# Nanobody variants against a Spartinivicinus transporter substrate-binding protein

The starting nanobody covered a largely loop-built surface of a transporter substrate-binding domain-containing protein from Spartinivicinus, where exposed hydrophobic side chains lay among charged ones. All structures and binding changes described here were computed, not measured.

Target sequence: MAQCQKEMFLIAWNGYEPFLYQNEHKEVTGLDTLVIKRVFDRAGCKYQFIEMPWKRSLLEIKQGNLDMLPTASITDERKKYALFSVEYRDEEYRIIVRKGEAEQWPLNKLSDVVSLQMRLLVELGAWLGDEYNTARKNASFEQLLLKMPLVDHRALKMLLASHVDGLIMEPPTAKYKAMEQGILDKIEVHPYVVNADPVYFMFSKKTVSHKDIKIINKALLEYKGSAEYKALYEFNK

Starting nanobody: QVQLQESGGGLVQAGGSLRLSCAASGNIFSDSDMGWYRQAPGKEREFVAAIGADGDTGYADSVKGRFTISRDNAKNTVYLQMNSLKPEDTAVYYCASSGGRYWGQGTQVTVSS

Folding the sequences together gives this model.
């Protein structure tokens, strides 16, 4: 039988538009949500979404009170208590600039912002890859950063008001927020990729079997070959 | 949910110092980003400073070098030390959790010339 033994997967979410969030109709939706629904439906695996902050979700996966957490990186520590799917997408960070300004910033490496004096707004506490973390060890680079929480719409307003020259963000999130504010035509995505890493479905070792993960992986690999999947994240490029 | 209570506001002379505190209730404070925002009359609420769960900090350019944010996770409290105060710093200061998902009621800071 090509369906899961587990009766129900509890899957955490904590608002990240347009990937996985709750809309105005109280429905959990988004690009990653669609992938999860397609894959779990194809695999014959039942699921339910539950709102849970990220750090709590890691603890609940470890304790066996939560079954799956999407958008996860693989780490040695997590491998001690969790199993992972095959990758389901890349998490890609780019620099959002004011429309028409990308060519002013000829970046070959992230540290080039120092000689260019390019001021960057970044989300406080975000992991933006090894290159970013290495660049931050340089005081001149660090001085060009404005670090703030990016939950609300202030970041794009600060960009348009020229308080910064660029905003490091995933393009789908930036475009979604810009559309909500009616300013999509005032921004563009710089061609430099700050970081791109694969992300995975993360499963509790205590509650999810290898057999069920093999079923989910098969469904995921089949879905990734579909025209729907190939177009799904194209909105953001 | 999370409740936030600011304290420490008041009237201070230009060039003076003031320390704001924000006590948080709730069981996820140590996992949350905490921040300070301010709103002057007739202006939009603006970002002042934030401190991440990992201890990293960020400051608006207008306050860099004058203001210091810190947190004490054992007391579920975030602080804003404000030095070299200017009349332009006059505003209601708001404590916020998770980038503005939860807000305090605000505390008035008035800087006289």
């Amino acid at each position: 039988m090509a369906q899961c033994q587990k009766e129900m997967f509890l899957i955490a979410w904590n608002g990240y538009e347009p990937f996985l969030y709750q809309n105005e109709h109280k429905e959990v939706t988004g690009l990653d949500t669609l992938v999860i629904k397609r894959v779990f439906d194809r695999a014959g695996c039942k699921y339910q979404f539950i709102e849970m902050p990220w750090k709590r979700s890691l603890l609940e996966i470890k304790q066996g009170n939560l079954d799956m957490l999407p958008t996860a990186s693989i780490t040695d520590e997590r491998k001690k208590y969790a199993l992972f799917s095959v990758e389901y997408r890349d998490e890609e960070y780019r620099i959002i600039v004011r429309k028409g300004e990308a060519e002013q910033w000829p970046l070959n490496k992230l540290s080039d912002v120092v000689s260019l004096q390019m001021r960057l707004l970044v989300e406080l506490g975000a992991w933006l890859g090894d290159e970013y973390n290495t660049a931050r060890k340089n005081a001149s680079f660090e001085q060009l950063l404005l670090k703030m929480p990016l939950v609300d719409h202030r970041a794009l307003k600060m960009l348009l008001a020229s308080h910064v020259d660029g905003l490091i963000m995933e393009p789908p999130t930036a475009k979604y927020k810009a559309m909500e504010q009616g300013i999509l035509d005032k921004i563009e995505v710089h061609p430099y990729v700050v970081n791109a890493d694969p992300v995975y479905f993360m499963f509790s070792k205590k509650t999810v079997s290898h057999k069920d993960i093999k079923i989910i992986n098969k469904a995921l690999l089949e879905y990734k070959g579909s025209a729907e999947y190939k177009a799904l994240y194209e909105f953001n490029k | 949910q999370v409740q936030l209570q600011e304290s420490g506001g008041g009237l201070v002379q230009a060039g003076g110092s003031l320390r704001l505190s924000c006590a948080a209730s709730g069981n996820i404070f140590s996992d949350s980003d905490m921040g300070w925002y301010r709103q002057a009359p007739g202006k939009e609420r603006e970002f002042v400073a934030a401190i991440g769960a990992d201890g990293d900090t960020g400051y608006a350019d207008s306050v860099k070098g004058r203001f210091t944010i810190s947190r004490d996770n054992a007391k579920n409290t975030v602080y804003l030390q404000m030095n070299s105060l200017k009349p332009e710093d006059t505003a209601v200061y708001y404590c916020a959790s998770s980038g503005g998902r939860y807000w305090g009621q605000g505390t008035q800071v008035t800087v006289s010339s």

Residues are numbered sequentially along each chain, without an antibody numbering scheme. On the binder, framework Phe47 rested against target Leu146 and Met148, CDR2 Asp56 paired with target Arg136 and Lys147, and CDR1 Asp31 lay against target Lys55. Each variant was compared with its parent sequence, the best design up to that point.

## R101S

For this binder, R101S was predicted to help binding. Arg101 in CDR3 had formed a salt bridge with target Glu51, whereas serine made no stable contact, so the contacts did not explain the gain. This variant became the parent sequence.

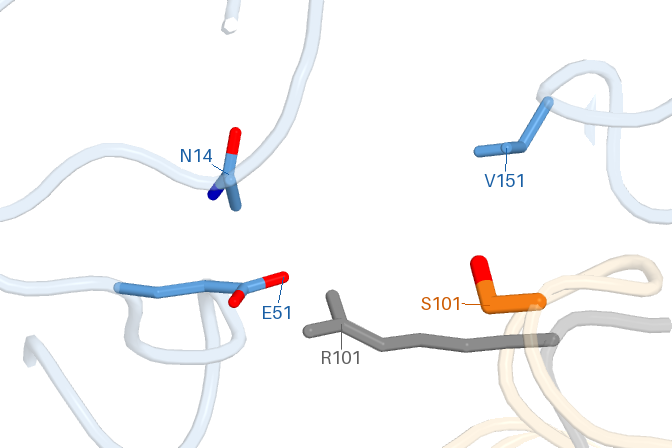
R101S near target Asn14, Glu51 and Val151, with the old side chain gray, the new one orange and target residues blue. Dashes in these pictures mark polar contacts in a single prediction; only those that persist from model to model count as bonds in the text.

## D31L

Compared with the parent sequence, D31L was predicted to reduce affinity. Asp31 in CDR1 had grazed target Lys55 and Arg56, and leucine packed against Arg56. The added packing may not have compensated for removing a negative charge beside these basic residues. Aspartate was retained.

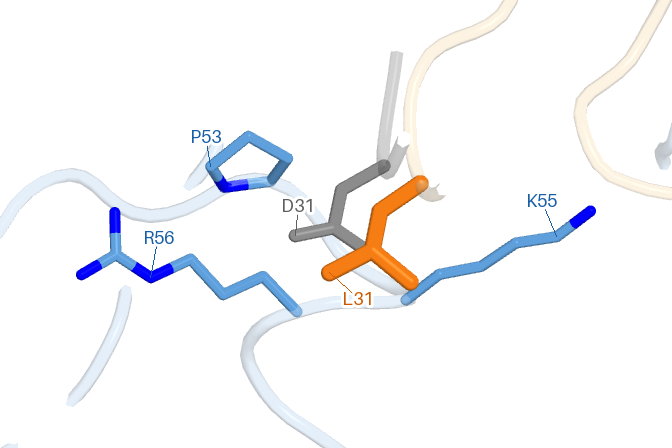
D31L with target Pro53, Lys55 and Arg56.

## G100P

When introduced into this binder, G100P severely impaired predicted binding. Neither residue held a stable target contact at this CDR3 position. Proline restricts the backbone and may have disfavored the loop conformation adopted with these neighboring residues. The parent sequence was unchanged.

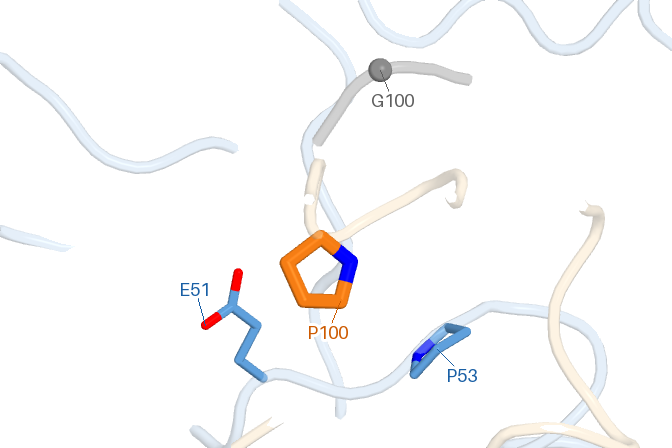
G100P near target Glu51 and Pro53, with the old binder superposed on the new pose.

## A53G, Y59F and S98R

With A53G, Y59F and S98R together, the binder underperformed the parent sequence in the model. In CDR2, glycine gave up the packing of Ala53 against target Lys55, while Phe59 skimmed target Leu146 and Lys147 as tyrosine had. In CDR3, Arg98 remained as peripheral to target Val151 as serine had been. The lost packing may have contributed, but the effects were not separated, and all three replacements were dropped.

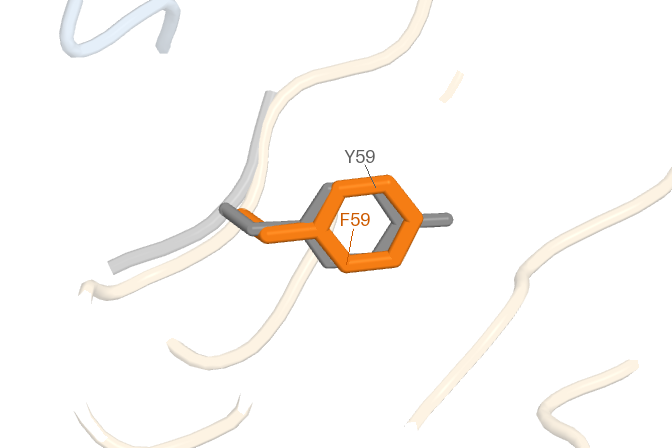
Y59F, with no target residue close enough to be drawn.

## A53W

The A53W mutant was expected to bind far less avidly than the parent sequence. Tryptophan packed against target Lys55, as alanine had, but the binder's framework contacts changed. Phe47 traded target Leu146 for Pro149, and Lys64 lost its hydrogen bonds to the backbone of target Gln143 and Leu145. The bulky ring may have disturbed the seating of the binder, and alanine was kept.

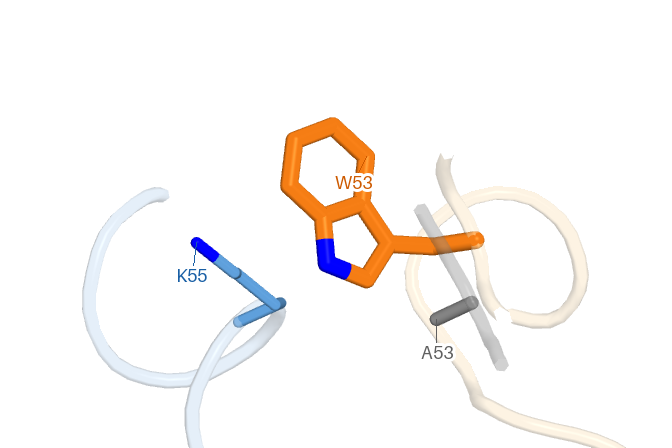
A53W beside target Lys55.

## G52V

For this binder, G52V was predicted to hinder binding. Gly52 in CDR2 had only brushed target Leu124, and valine packed against it. However, binder Phe47 again exchanged target Leu146 for Pro149, and binder Lys64 lost its bond to the target Gln143 backbone. This suggested little room for a branched side chain, and the replacement was discarded.

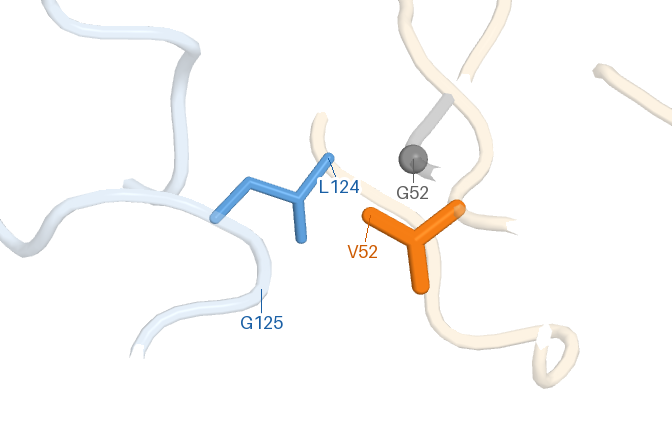
G52V with target Leu124 and Gly125.

## D54E

Relative to the parent sequence, D54E was predicted to reduce affinity sharply. Asp54 in CDR2 had lightly touched target Lys55 and Gly125, whereas the longer glutamate packed against Lys55 and formed a salt bridge with it. Meanwhile, binder Arg45 came close to the like-charged target Arg154. That repulsion may have offset the new pairing, although it did not clearly explain so large a loss. Asp54 stayed.

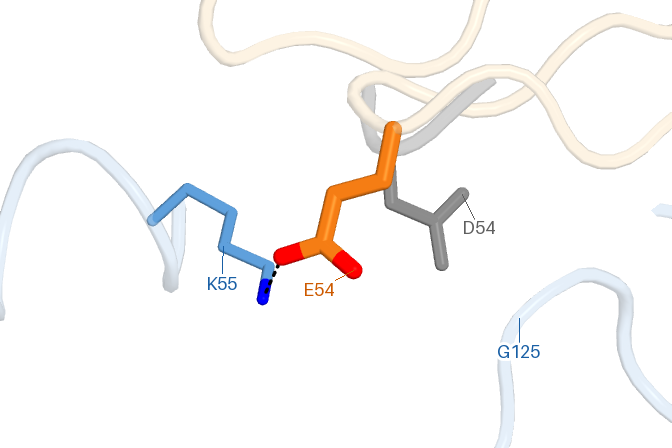
D54E with target Lys55 and Gly125.

## D33W

Introducing D33W greatly impaired predicted binding. Asp33 in CDR1 had made glancing contact with target Leu124 and Pro149, and with tryptophan no reliable pose was obtained. The ring may have been too large for this space. It was not carried forward.

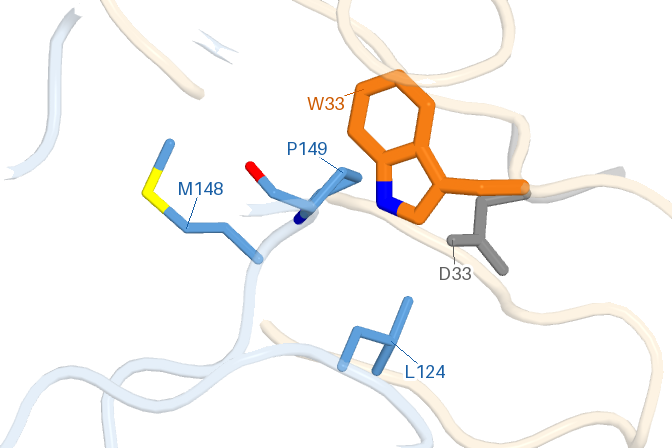
D33W near target Leu124, Met148 and Pro149, with the variant superposed on the earlier pose.

## D31Y, T57D and Y59I

The variant combining D31Y, T57D and Y59I fell below the parent sequence in predicted binding. Tyr31 packed against target Arg56 but, like leucine, removed the negative charge there. Asp57 preserved the backbone hydrogen bond from CDR2 Thr57 to target Lys147, and Ile59 grazed target Leu146 but no longer Lys147. The result agreed with a preference for Asp31 without isolating it, and none of the replacements was kept.

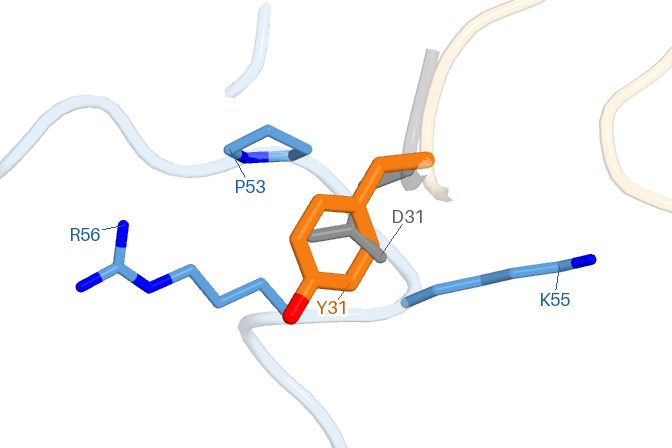
D31Y with target Pro53, Lys55 and Arg56.

## S32N, G99R and G100P

The S32N, G99R and G100P mutant was expected to bind more avidly than the parent sequence. Gly99 in CDR3 had only skimmed target Pro149, Val151 and Asp152. Arginine instead packed against target Asn14 and Tyr16, hydrogen-bonded to the Gly15 backbone and formed a salt bridge with Glu123. Pro100 packed against target Asn14, Glu51 and Pro53, where glycine had made no stable contact, and CDR1 Asn32 gained a light touch on Pro53. Elsewhere, binder Ser101 settled against target Val151, while binder Lys64 lost its hydrogen bonds to the target backbone.

Because G100P alone had been strongly unfavorable, its effect appeared to depend on the accompanying replacements. All three joined R101S in the new parent sequence.

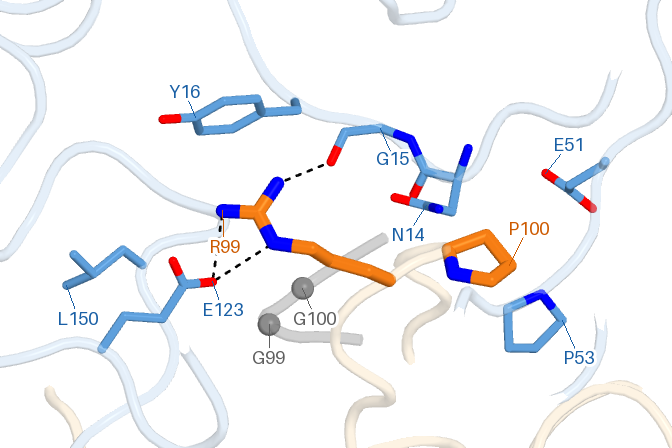
G99R and G100P with target Asn14, Gly15, Tyr16, Glu51, Pro53, Glu123 and Leu150, with the old binder superposed on the new pose.

## R99M

For this binder, R99M was predicted to hinder binding severely. Methionine packed against target Asn14 and Pro53 but lacked arginine's contacts with Gly15, Tyr16 and Glu123. Binder Pro100 also lost its packing against target Glu51 and Pro53, and binder Asp31 lost a salt bridge with target Arg56. The charged, hydrogen-bonding tip of arginine thus appeared to anchor the loop in a way that a long nonpolar chain could not. Arg99 was retained.

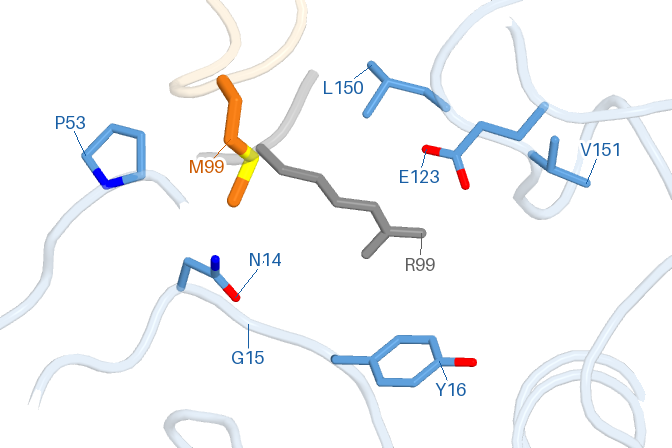
R99M with target Asn14, Gly15, Tyr16, Pro53, Glu123, Leu150 and Val151.

## D56W

Compared with the parent sequence, D56W was predicted to lower affinity greatly. Asp56 had packed against target Leu124 and Lys147 and formed salt bridges with Arg136 and Lys147, despite the nearby acidic Glu142. The variant adopted a different pose, with tryptophan against target Lys230. The carboxylate probably helped to hold the original orientation, and it was kept.

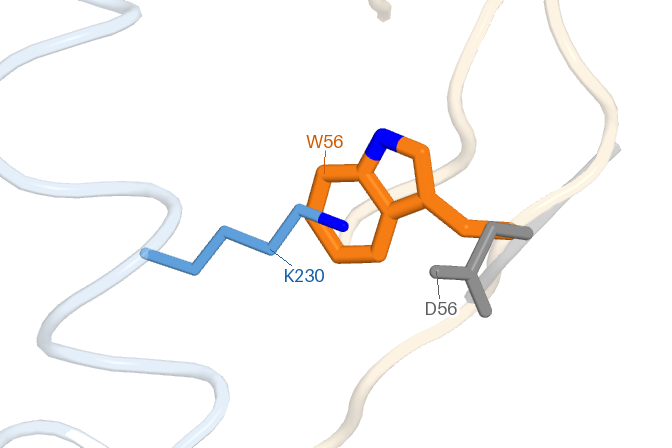
D56W with target Lys230, with the old binder superposed on the new pose.

## D56Y, G58E and Y59M

When introduced together into CDR2, D56Y, G58E and Y59M strongly impaired predicted binding. Tyr56 still packed against target Leu124 and Lys147 and hydrogen-bonded to the lysine, but the salt bridges were gone. Glu58 packed against target Leu146, whereas glycine had grazed Leu124 and Lys147, and Met59 made no stable contact. The pose shifted, breaking the hydrogen bonds from binder Thr57 to target Lys147 and from binder Arg99 to target Gly15. Loss of the charge at position 56 was a plausible but unisolated cause. The parent sequence stood.

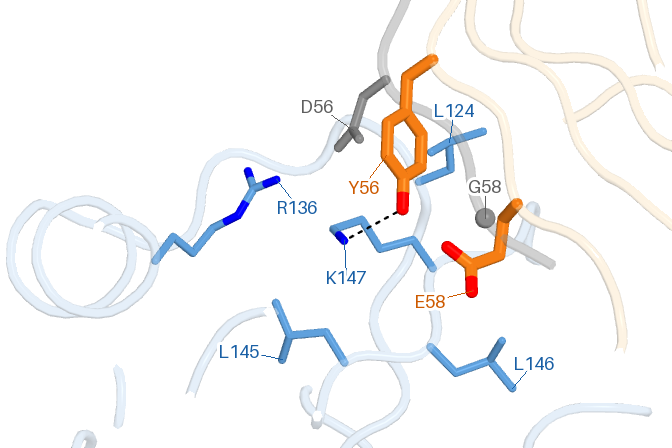
D56Y and G58E with target Leu124, Arg136, Leu145, Leu146 and Lys147.

## D33E, G52V and G58A

With D33E, G52V and G58A, the binder performed far below the parent sequence in the model and gave no dependable pose. Each replacement enlarged a residue that had just reached target Leu124, so crowding was a possible explanation. G52V had already been unfavorable alone, but the individual contributions here were unresolved. The variant was discarded.

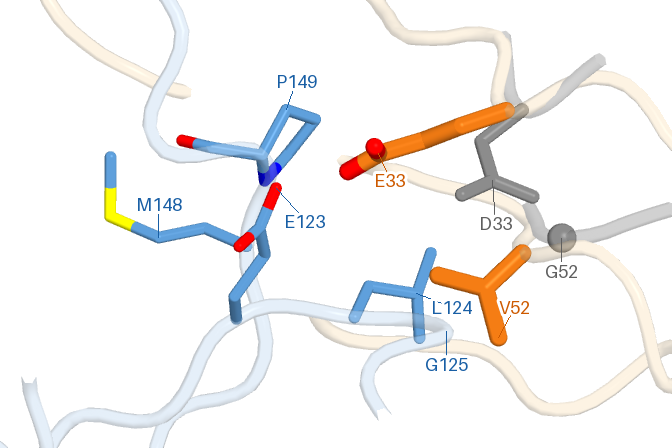
D33E and G52V near target Glu123, Leu124, Gly125, Met148 and Pro149, with the variant superposed on the earlier pose.

## Final design and target preferences

The best design carried S32N, G99R, G100P and R101S. Its interface was modelled with confidence, and it was predicted to bind far better than the starting nanobody.

Final sequence: QVQLQESGGGLVQAGGSLRLSCAASGNIFSDNDMGWYRQAPGKEREFVAAIGADGDTGYADSVKGRFTISRDNAKNTVYLQMNSLKPEDTAVYYCASSRPSYWGQGTQVTVSS

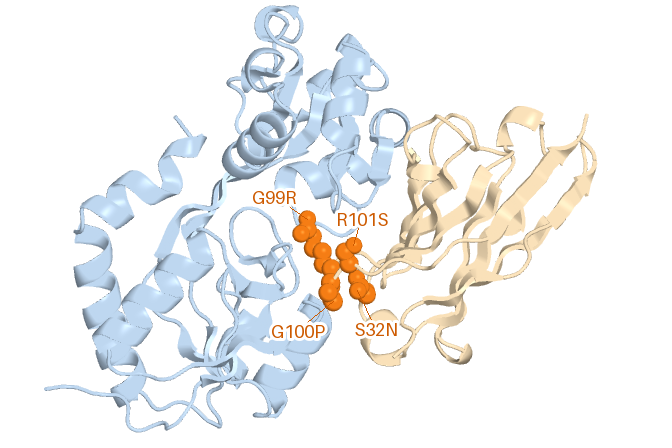
The final complex, with the target pale blue, the binder pale orange and side chains differing from the start as orange spheres.

The predictions favored a binder with complementary charges at separate sites: Arg99 reaching target Glu123 beside the Asn14–Tyr16 loop, Asp56 facing target Arg136 and Lys147, and Asp31 beside target Lys55 and Arg56. Serine was preferred to arginine at binder position 101, and Pro100 was favored only in the company of Arg99 and Asn32.

Binder Phe47 and Ala50 supplied hydrophobic packing along target Leu146, Met148 and Pro149, and the Thr57 backbone bonded to target Lys147. Binder Glu44 paired with target Lys157, and binder Tyr102 hydrogen-bonded to target Glu51. None of these positions was varied alone.

The predictions argued against uncharged replacements at binder positions 31, 56 and 99, and against enlarging Asp33, Gly52, Ala53 or Asp54, even where the larger side chain added packing or a salt bridge.